# Reading a minibinder interface on an SRPBCC family protein

The binder covered a patch of an SRPBCC family protein from Alteromonadales made up of one face of a helix, the tryptophan-bearing loop leading into it, and neighbouring strands and loops. Much of this surface was hydrophobic, with charged side chains nearby.

Target sequence: MILITIKQTLNAQPKQIISTLLDHQQLHRFFNAKFTLLQAQNEGQIEGGKGSVRQVKIGKITFSEQIISADQNQISYQIVGDKPVANHRGDIYLTANKDINTLVTELNYCISCSAPWWMPNALLKYVITKDITQALNNLNNYFLAGKV

Starting minibinder, 73 residues: SIVDELRKAADNLVEALRTGPLTPEAQDHVDPVEFTADYMIESFGVTPEEEARILEHKEAVEKAVREAKAAQQ

Every structure and every effect on binding described here came from computation, not experiment.

The binder's first helix lay against the target's loop residues Trp117 and Trp118 and its helical residues Leu123 and Tyr126. The second helix reached across to the target's Ile58, Lys60 and Ile61. Each mutant was made from, and compared with, the baseline, meaning the best design up to that point.

## 1. Y39L

The predicted binding outcome for Y39L, compared with the starting design, was a loss. Tyr39, in the binder's second helix, had rested against target Val127 and hydrogen-bonded to target Asp131. Leucine cannot make that bond, which may have mattered in this background, but the mutant could not be placed reliably enough to tell. The baseline was unchanged.

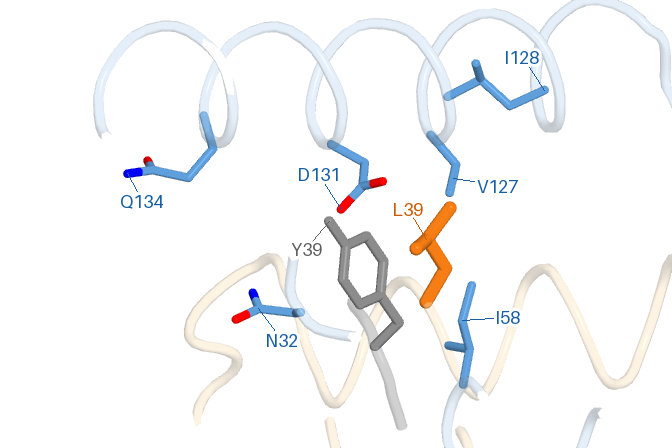
Y39L near target Val127 and Asp131, with the old side chain in gray, the new one in orange and target residues in blue. Dashes in these pictures mark polar contacts in a single prediction; only those that persist from model to model count as bonds in the text.

## 2. I2Y+E5W

For this binder, I2Y+E5W was predicted to hinder binding severely. In the first helix, Ile2 had touched target Leu123 and Tyr126, while Glu5 lay against target Pro120, Ala122 and Leu123. Two large rings may have crowded this region, but the modelled arrangement was uncertain and neither mutation could be blamed individually. Both were dropped.

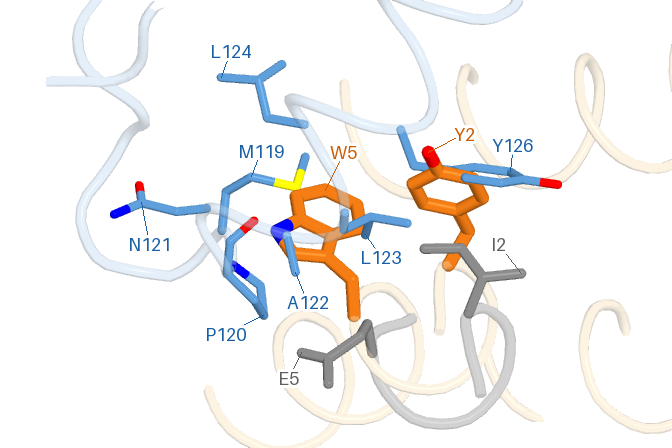
I2Y+E5W laid onto the earlier design's pose, near target Pro120, Ala122, Leu123 and Tyr126.

## 3. P32F

Predicted binding strength for the P32F mutant was higher than for the baseline. Pro32, in the binder's second helix, had touched target Ile61 and Trp118. Phenylalanine kept these partners and also reached target Pro84 and Met119, suggesting that it filled hydrophobic space that proline had left open. Removing a proline may also have steadied the helix. P32F was carried forward.

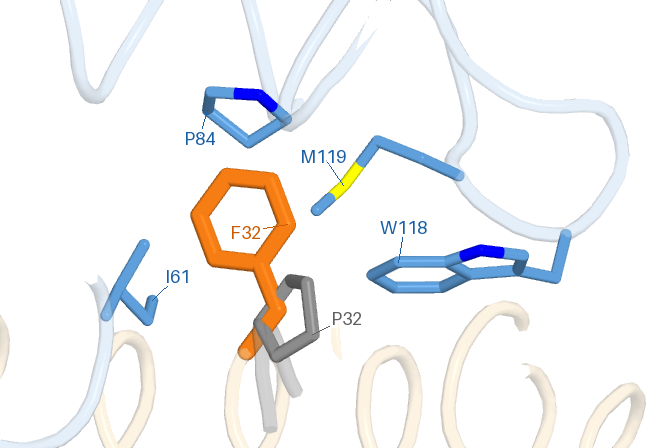
P32F among target Ile61, Pro84, Trp118 and Met119.

## 4. I2A+S43T

Against the new baseline, the I2A+S43T mutant lost heavily on computed affinity. Alanine at binder position 2 still touched target Tyr126 but no longer reached Leu123. At position 43, in the second helix, serine and threonine alike only grazed target Asn32 and Gln134. The shorter side chain at position 2 was thus the likelier cause, though it was not tested alone.

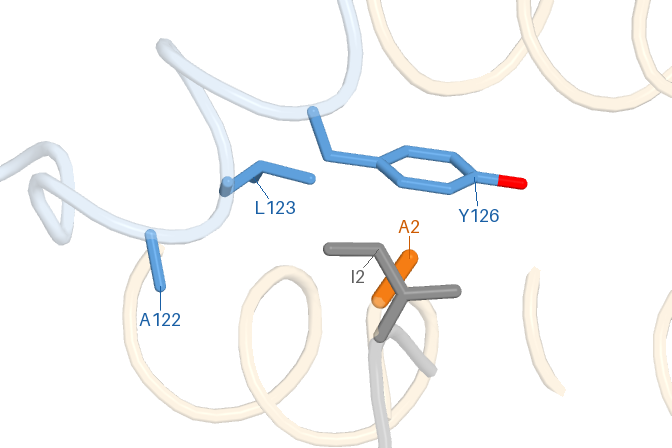
I2A beside target Ala122, Leu123 and Tyr126.

## 5. F44Y

When F44Y was made, modelled binding went down. Phe44, in the loop after the binder's second helix, had leaned on target Tyr126 and Lys130. Tyrosine did the same and added a hydrogen bond to the backbone of target Val127, but binder Leu6 lost touch with target Leu123. The new bond perhaps failed to repay that loss and the cost of stripping water from a hydroxyl.

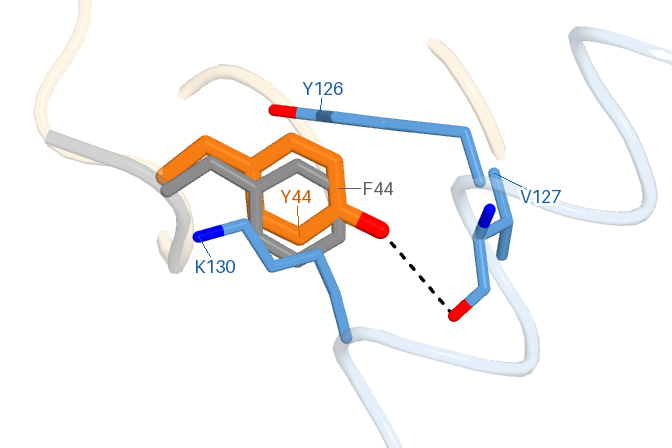
F44Y with target Tyr126, Val127 and Lys130.

## 6. E5A

The computed outcome for E5A, relative to the baseline, was a large loss of binding. Binder Glu5 had lain against target Ala122 and Leu123, whereas alanine reached only Leu123. Binder Phe32 also parted from target Pro84. Glutamate has a short hydrocarbon stem beneath its charge, and that extra reach may have helped seat the first helix.

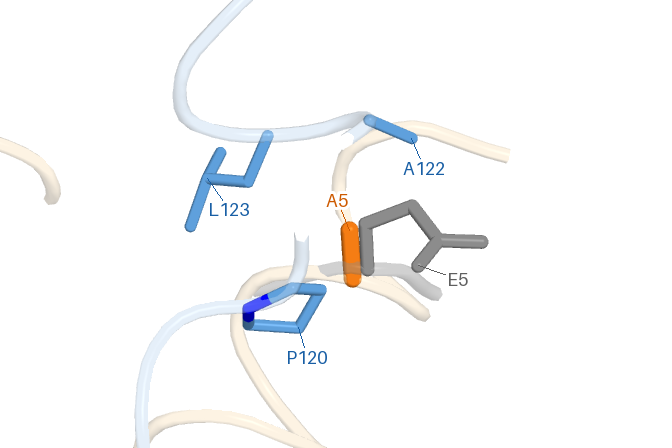
E5A next to target Pro120, Ala122 and Leu123.

## 7. A9Y+T36W

A9Y+T36W was predicted to hinder binding greatly. Ala9, in the first helix, had sat against target Trp118, and Thr36, in the second, against target Leu123. No dependable placement emerged for the mutant. Small residues already touching the target may leave little room for aromatic replacements, although either mutation or both could have been responsible.

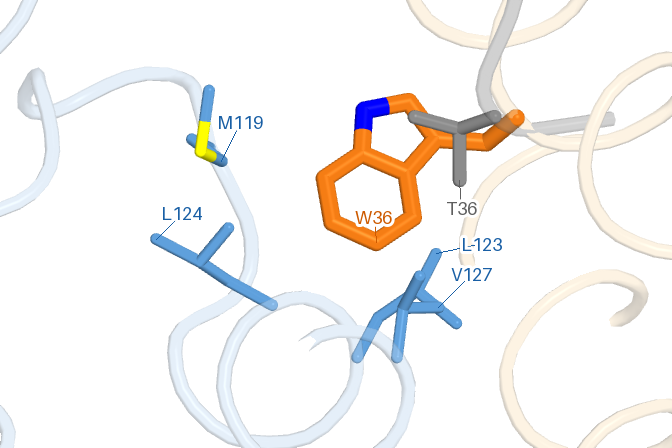
T36W near target Met119, Leu123, Leu124 and Val127.

## 8. N12F

Modelled binding strength for the N12F mutant was lower than for the baseline. Asn12, in the first helix, had touched target Trp118 and hydrogen-bonded to its backbone. Phenylalanine met both target tryptophans but could not form that bond, and binder Leu6, Leu13 and Ala16 lost their hold on the target. The ring seemed to gain local contact at the expense of the rest of the helix.

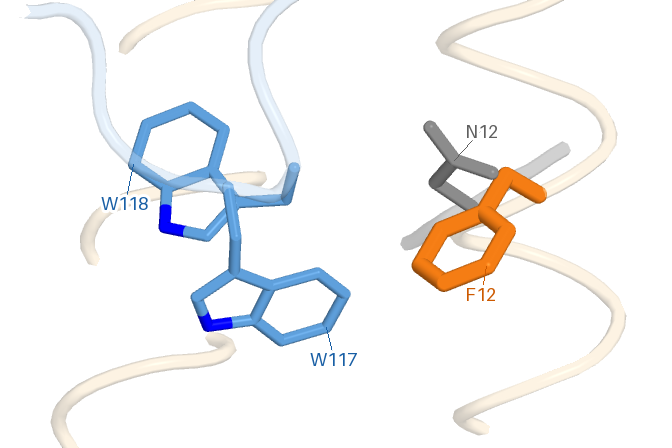
N12F beside target Trp117 and Trp118.

## 9. N12E+F44M

Against the baseline, the N12E+F44M mutant lost on predicted affinity. Binder Met44 retained the partners of phenylalanine, while Glu12 touched target Trp117 and lacked the backbone bond to Trp118. Binder Glu25 picked up both tryptophans, but Ala9 and Leu13 slipped off target Trp118, and Leu6 off target Leu123. The resemblance to N12F pointed toward position 12, without clearing F44M.

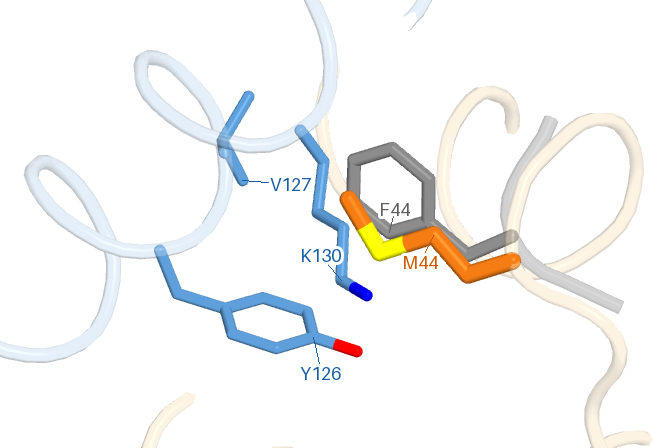
F44M with target Tyr126, Val127 and Lys130.

## 10. F35T

With F35T in the binder, predicted binding went up sharply. Phe35, in the second helix, had rested on the target's strand residues Ile58 and Ile61. Threonine preserved those contacts and added a hydrogen bond to the backbone of target Lys60, while binder Phe32 now also reached target Val85 and Pro116. A smaller residue plausibly let the helix settle closer, benefiting its neighbour too. F35T joined P32F in the baseline.

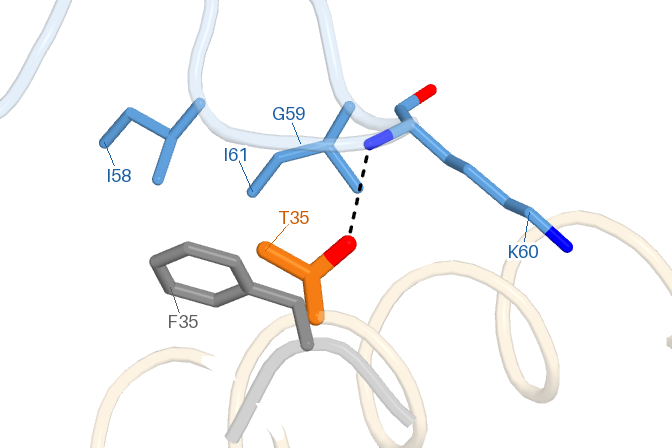
F35T against target Ile58, Gly59, Lys60 and Ile61.

## 11. H29M

The modelled binding outcome for H29M, set against this updated baseline, was a loss. His29, in the second helix, had touched target Trp118 and hydrogen-bonded to it. Methionine kept only the nonpolar contact, and binder Ala9, Asn12 and Leu13 no longer nestled against that tryptophan. New contacts with target Pro120 and Leu123 apparently did not compensate, suggesting that the histidine's bond helped position Trp118.

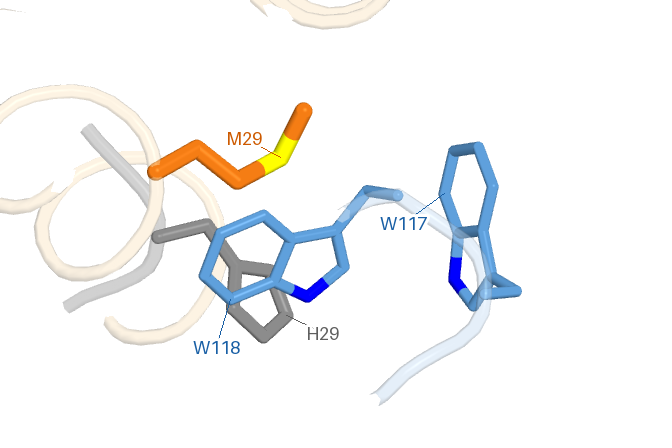
H29M near target Trp117 and Trp118.

## 12. I2Q

For this binder, I2Q was computed to hinder binding badly. Like alanine earlier, glutamine kept target Tyr126 but lost Leu123. Further along, binder Ala9 shifted from target Trp118 to Pro120, and binder Asn12 lost its backbone bond. Because glutamine is not short, the result suggested that isoleucine's branched, hydrophobic shape was what suited this site.

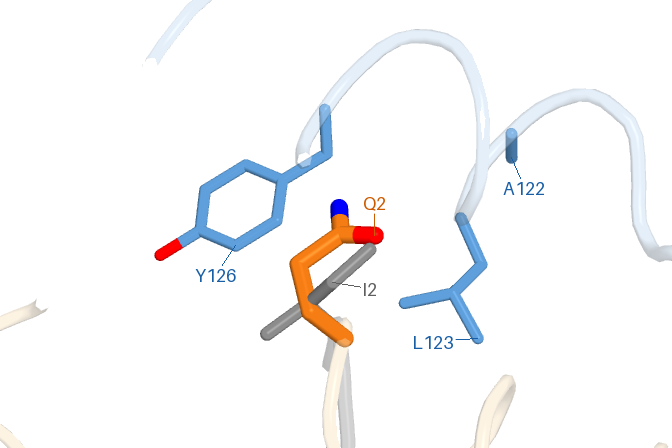
I2Q beside target Ala122, Leu123 and Tyr126.

## 13. V33F+Y39L

Expected binding strength for the V33F+Y39L mutant was higher than for the baseline. In the second helix, Phe33 offered target Trp118 an aromatic ring in place of valine. Leu39 gave up target Val127 and Asp131, kept target Asn32 and gained Ile58. Binder Thr35 added a hydrogen bond to that isoleucine's backbone, His29 reached target Trp117 and Met40 met target Tyr126, although binder Glu34 lost its salt bridge to target Lys60.

Y39L alone had been unfavourable in the starting design. The difference could have come from V33F, from the intervening P32F and F35T, or from their combination, so credit went to the pair. Both mutations were carried forward.

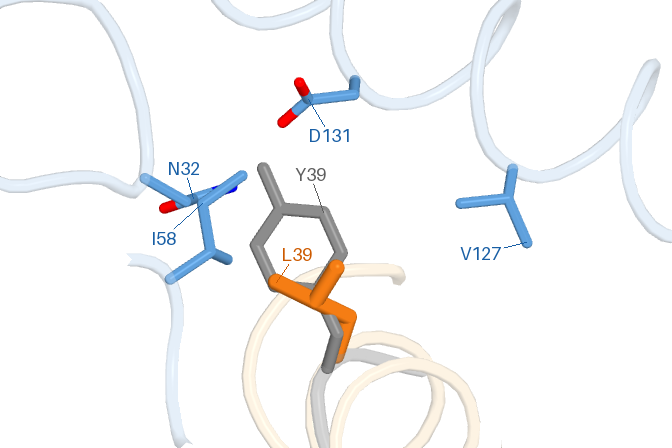
Y39L among target Asn32, Ile58, Val127 and Asp131.

## 14. F33W

Against that baseline, the F33W mutant roughly tied on predicted affinity. Tryptophan lay against target Trp118, as phenylalanine had. The salt bridge from binder Glu34 returned and binder Ser43 bonded to target Asn32, but Glu5 left target Leu123 and His29 left target Trp117. These changes may have cancelled out, and Phe33 was retained.

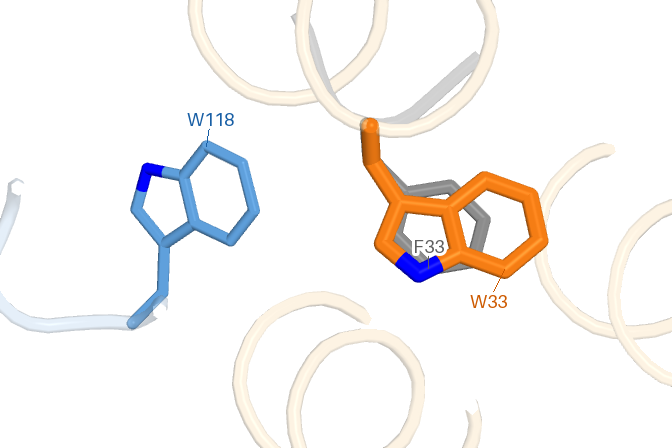
F33W next to target Trp118.

## 15. F33E+S43M

When F33E+S43M was introduced, computed binding went down. Binder Glu33 still touched target Trp118, while Met43 traded a backbone hydrogen bond with target Gln134 for contact with target Asn32. Binder Glu34 regained its salt bridge, but Thr35 lost its bond to target Ile58 and Leu39 left target Asn32. A charge probably suited the tryptophan less well than a ring did, though the two mutations were not separated.

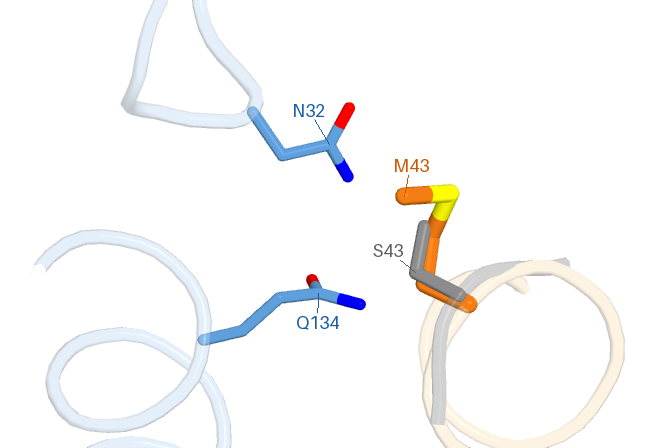
S43M with target Asn32 and Gln134.

## 16. A9S

The predicted binding outcome for A9S, compared with the baseline, was a wash. Serine touched target Trp118 just as alanine had, and no other contacts changed. It is only a hydroxyl larger, which the site apparently accommodated without benefit. The binder kept Ala9.

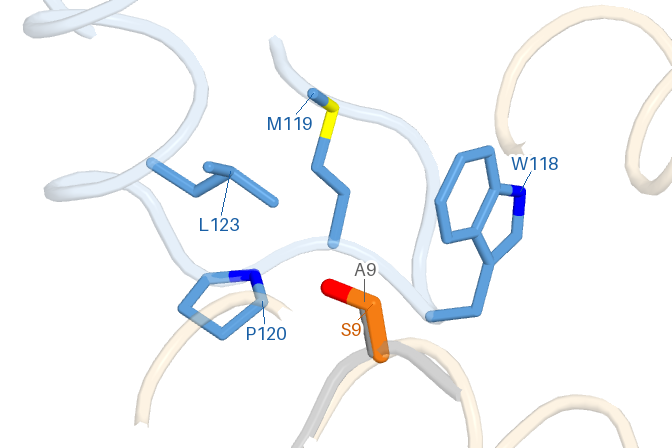
A9S among target Trp118, Met119, Pro120 and Leu123.

## 17. A9K

A9K was predicted to hinder binding strongly. Lysine touched target Trp118 and hydrogen-bonded to its backbone, but binder Asn12 lost its own bond there, and Glu5 and Leu6 came away from target Leu123. The long side chain may have wedged the first helix outward, at a cost that a new bond from binder Ser43 to target Asn32 did not cover.

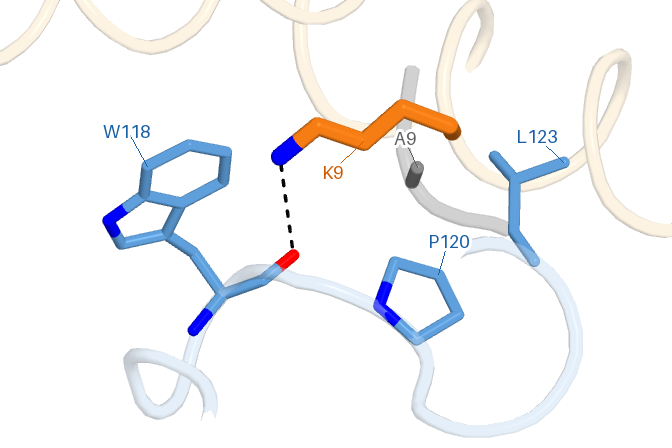
A9K near target Trp118, Pro120 and Leu123.

## 18. L13M

Modelled binding strength for the L13M mutant was about level with the baseline. At this first-helix position, methionine met target Trp118 as leucine had. The two are similar in size and both hydrophobic, which probably made them interchangeable here. Leu13 stayed.

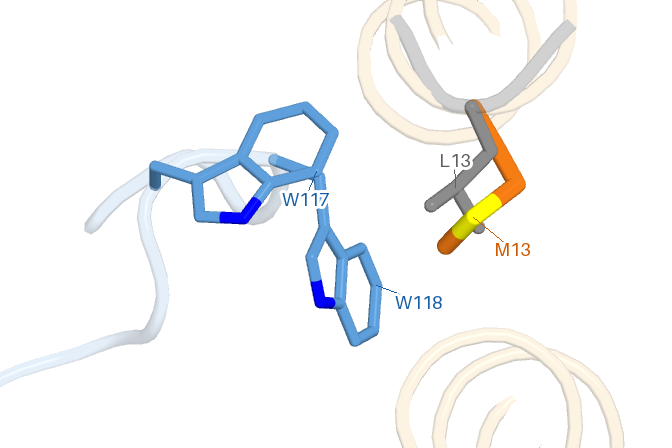
L13M beside target Trp117 and Trp118.

## The resulting design and the target's preferences

The best design in the series was P32F+V33F+F35T+Y39L. It ranked far above the start in predicted binding, and its interface was modelled with confidence.

Final sequence: SIVDELRKAADNLVEALRTGPLTPEAQDHVDFFETTADLMIESFGVTPEEEARILEHKEAVEKAVREAKAAQQ

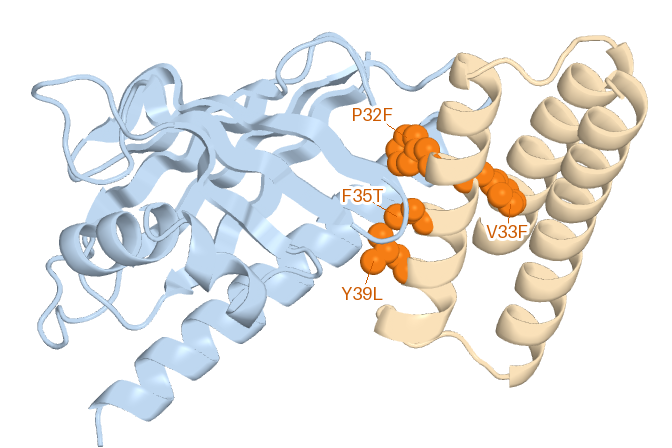
The whole final complex, with the target in pale blue, the binder in pale orange and the side chains that differ from the start as orange spheres.

The predictions favoured a binder that surrounded target Trp118. That meant a small residue at binder position 9, a medium hydrophobic one at 13, and hydrogen bonds from Asn12 and His29. Phenylalanine at 32 bridged this loop and target Ile61, Pro84 and Val85, while phenylalanine and tryptophan served about equally at 33. Beside the target's strands, compact Thr35 was preferred, with its hydrogen bonds to the backbone. Leu39 was supported only in the company of the other retained mutations.

Along the target's helix, the predictions favoured keeping binder Ile2 and Glu5 against target Leu123, and Phe44 against target Tyr126 and Lys130. They argued against a small or polar residue at position 2, trimming position 5 to alanine, long or bulky side chains at 9, and exchanging the hydrogen bonds at 12 and 29 for hydrophobic bulk. An added hydrogen bond tended to accompany better predicted binding only when the surrounding hydrophobic contacts survived.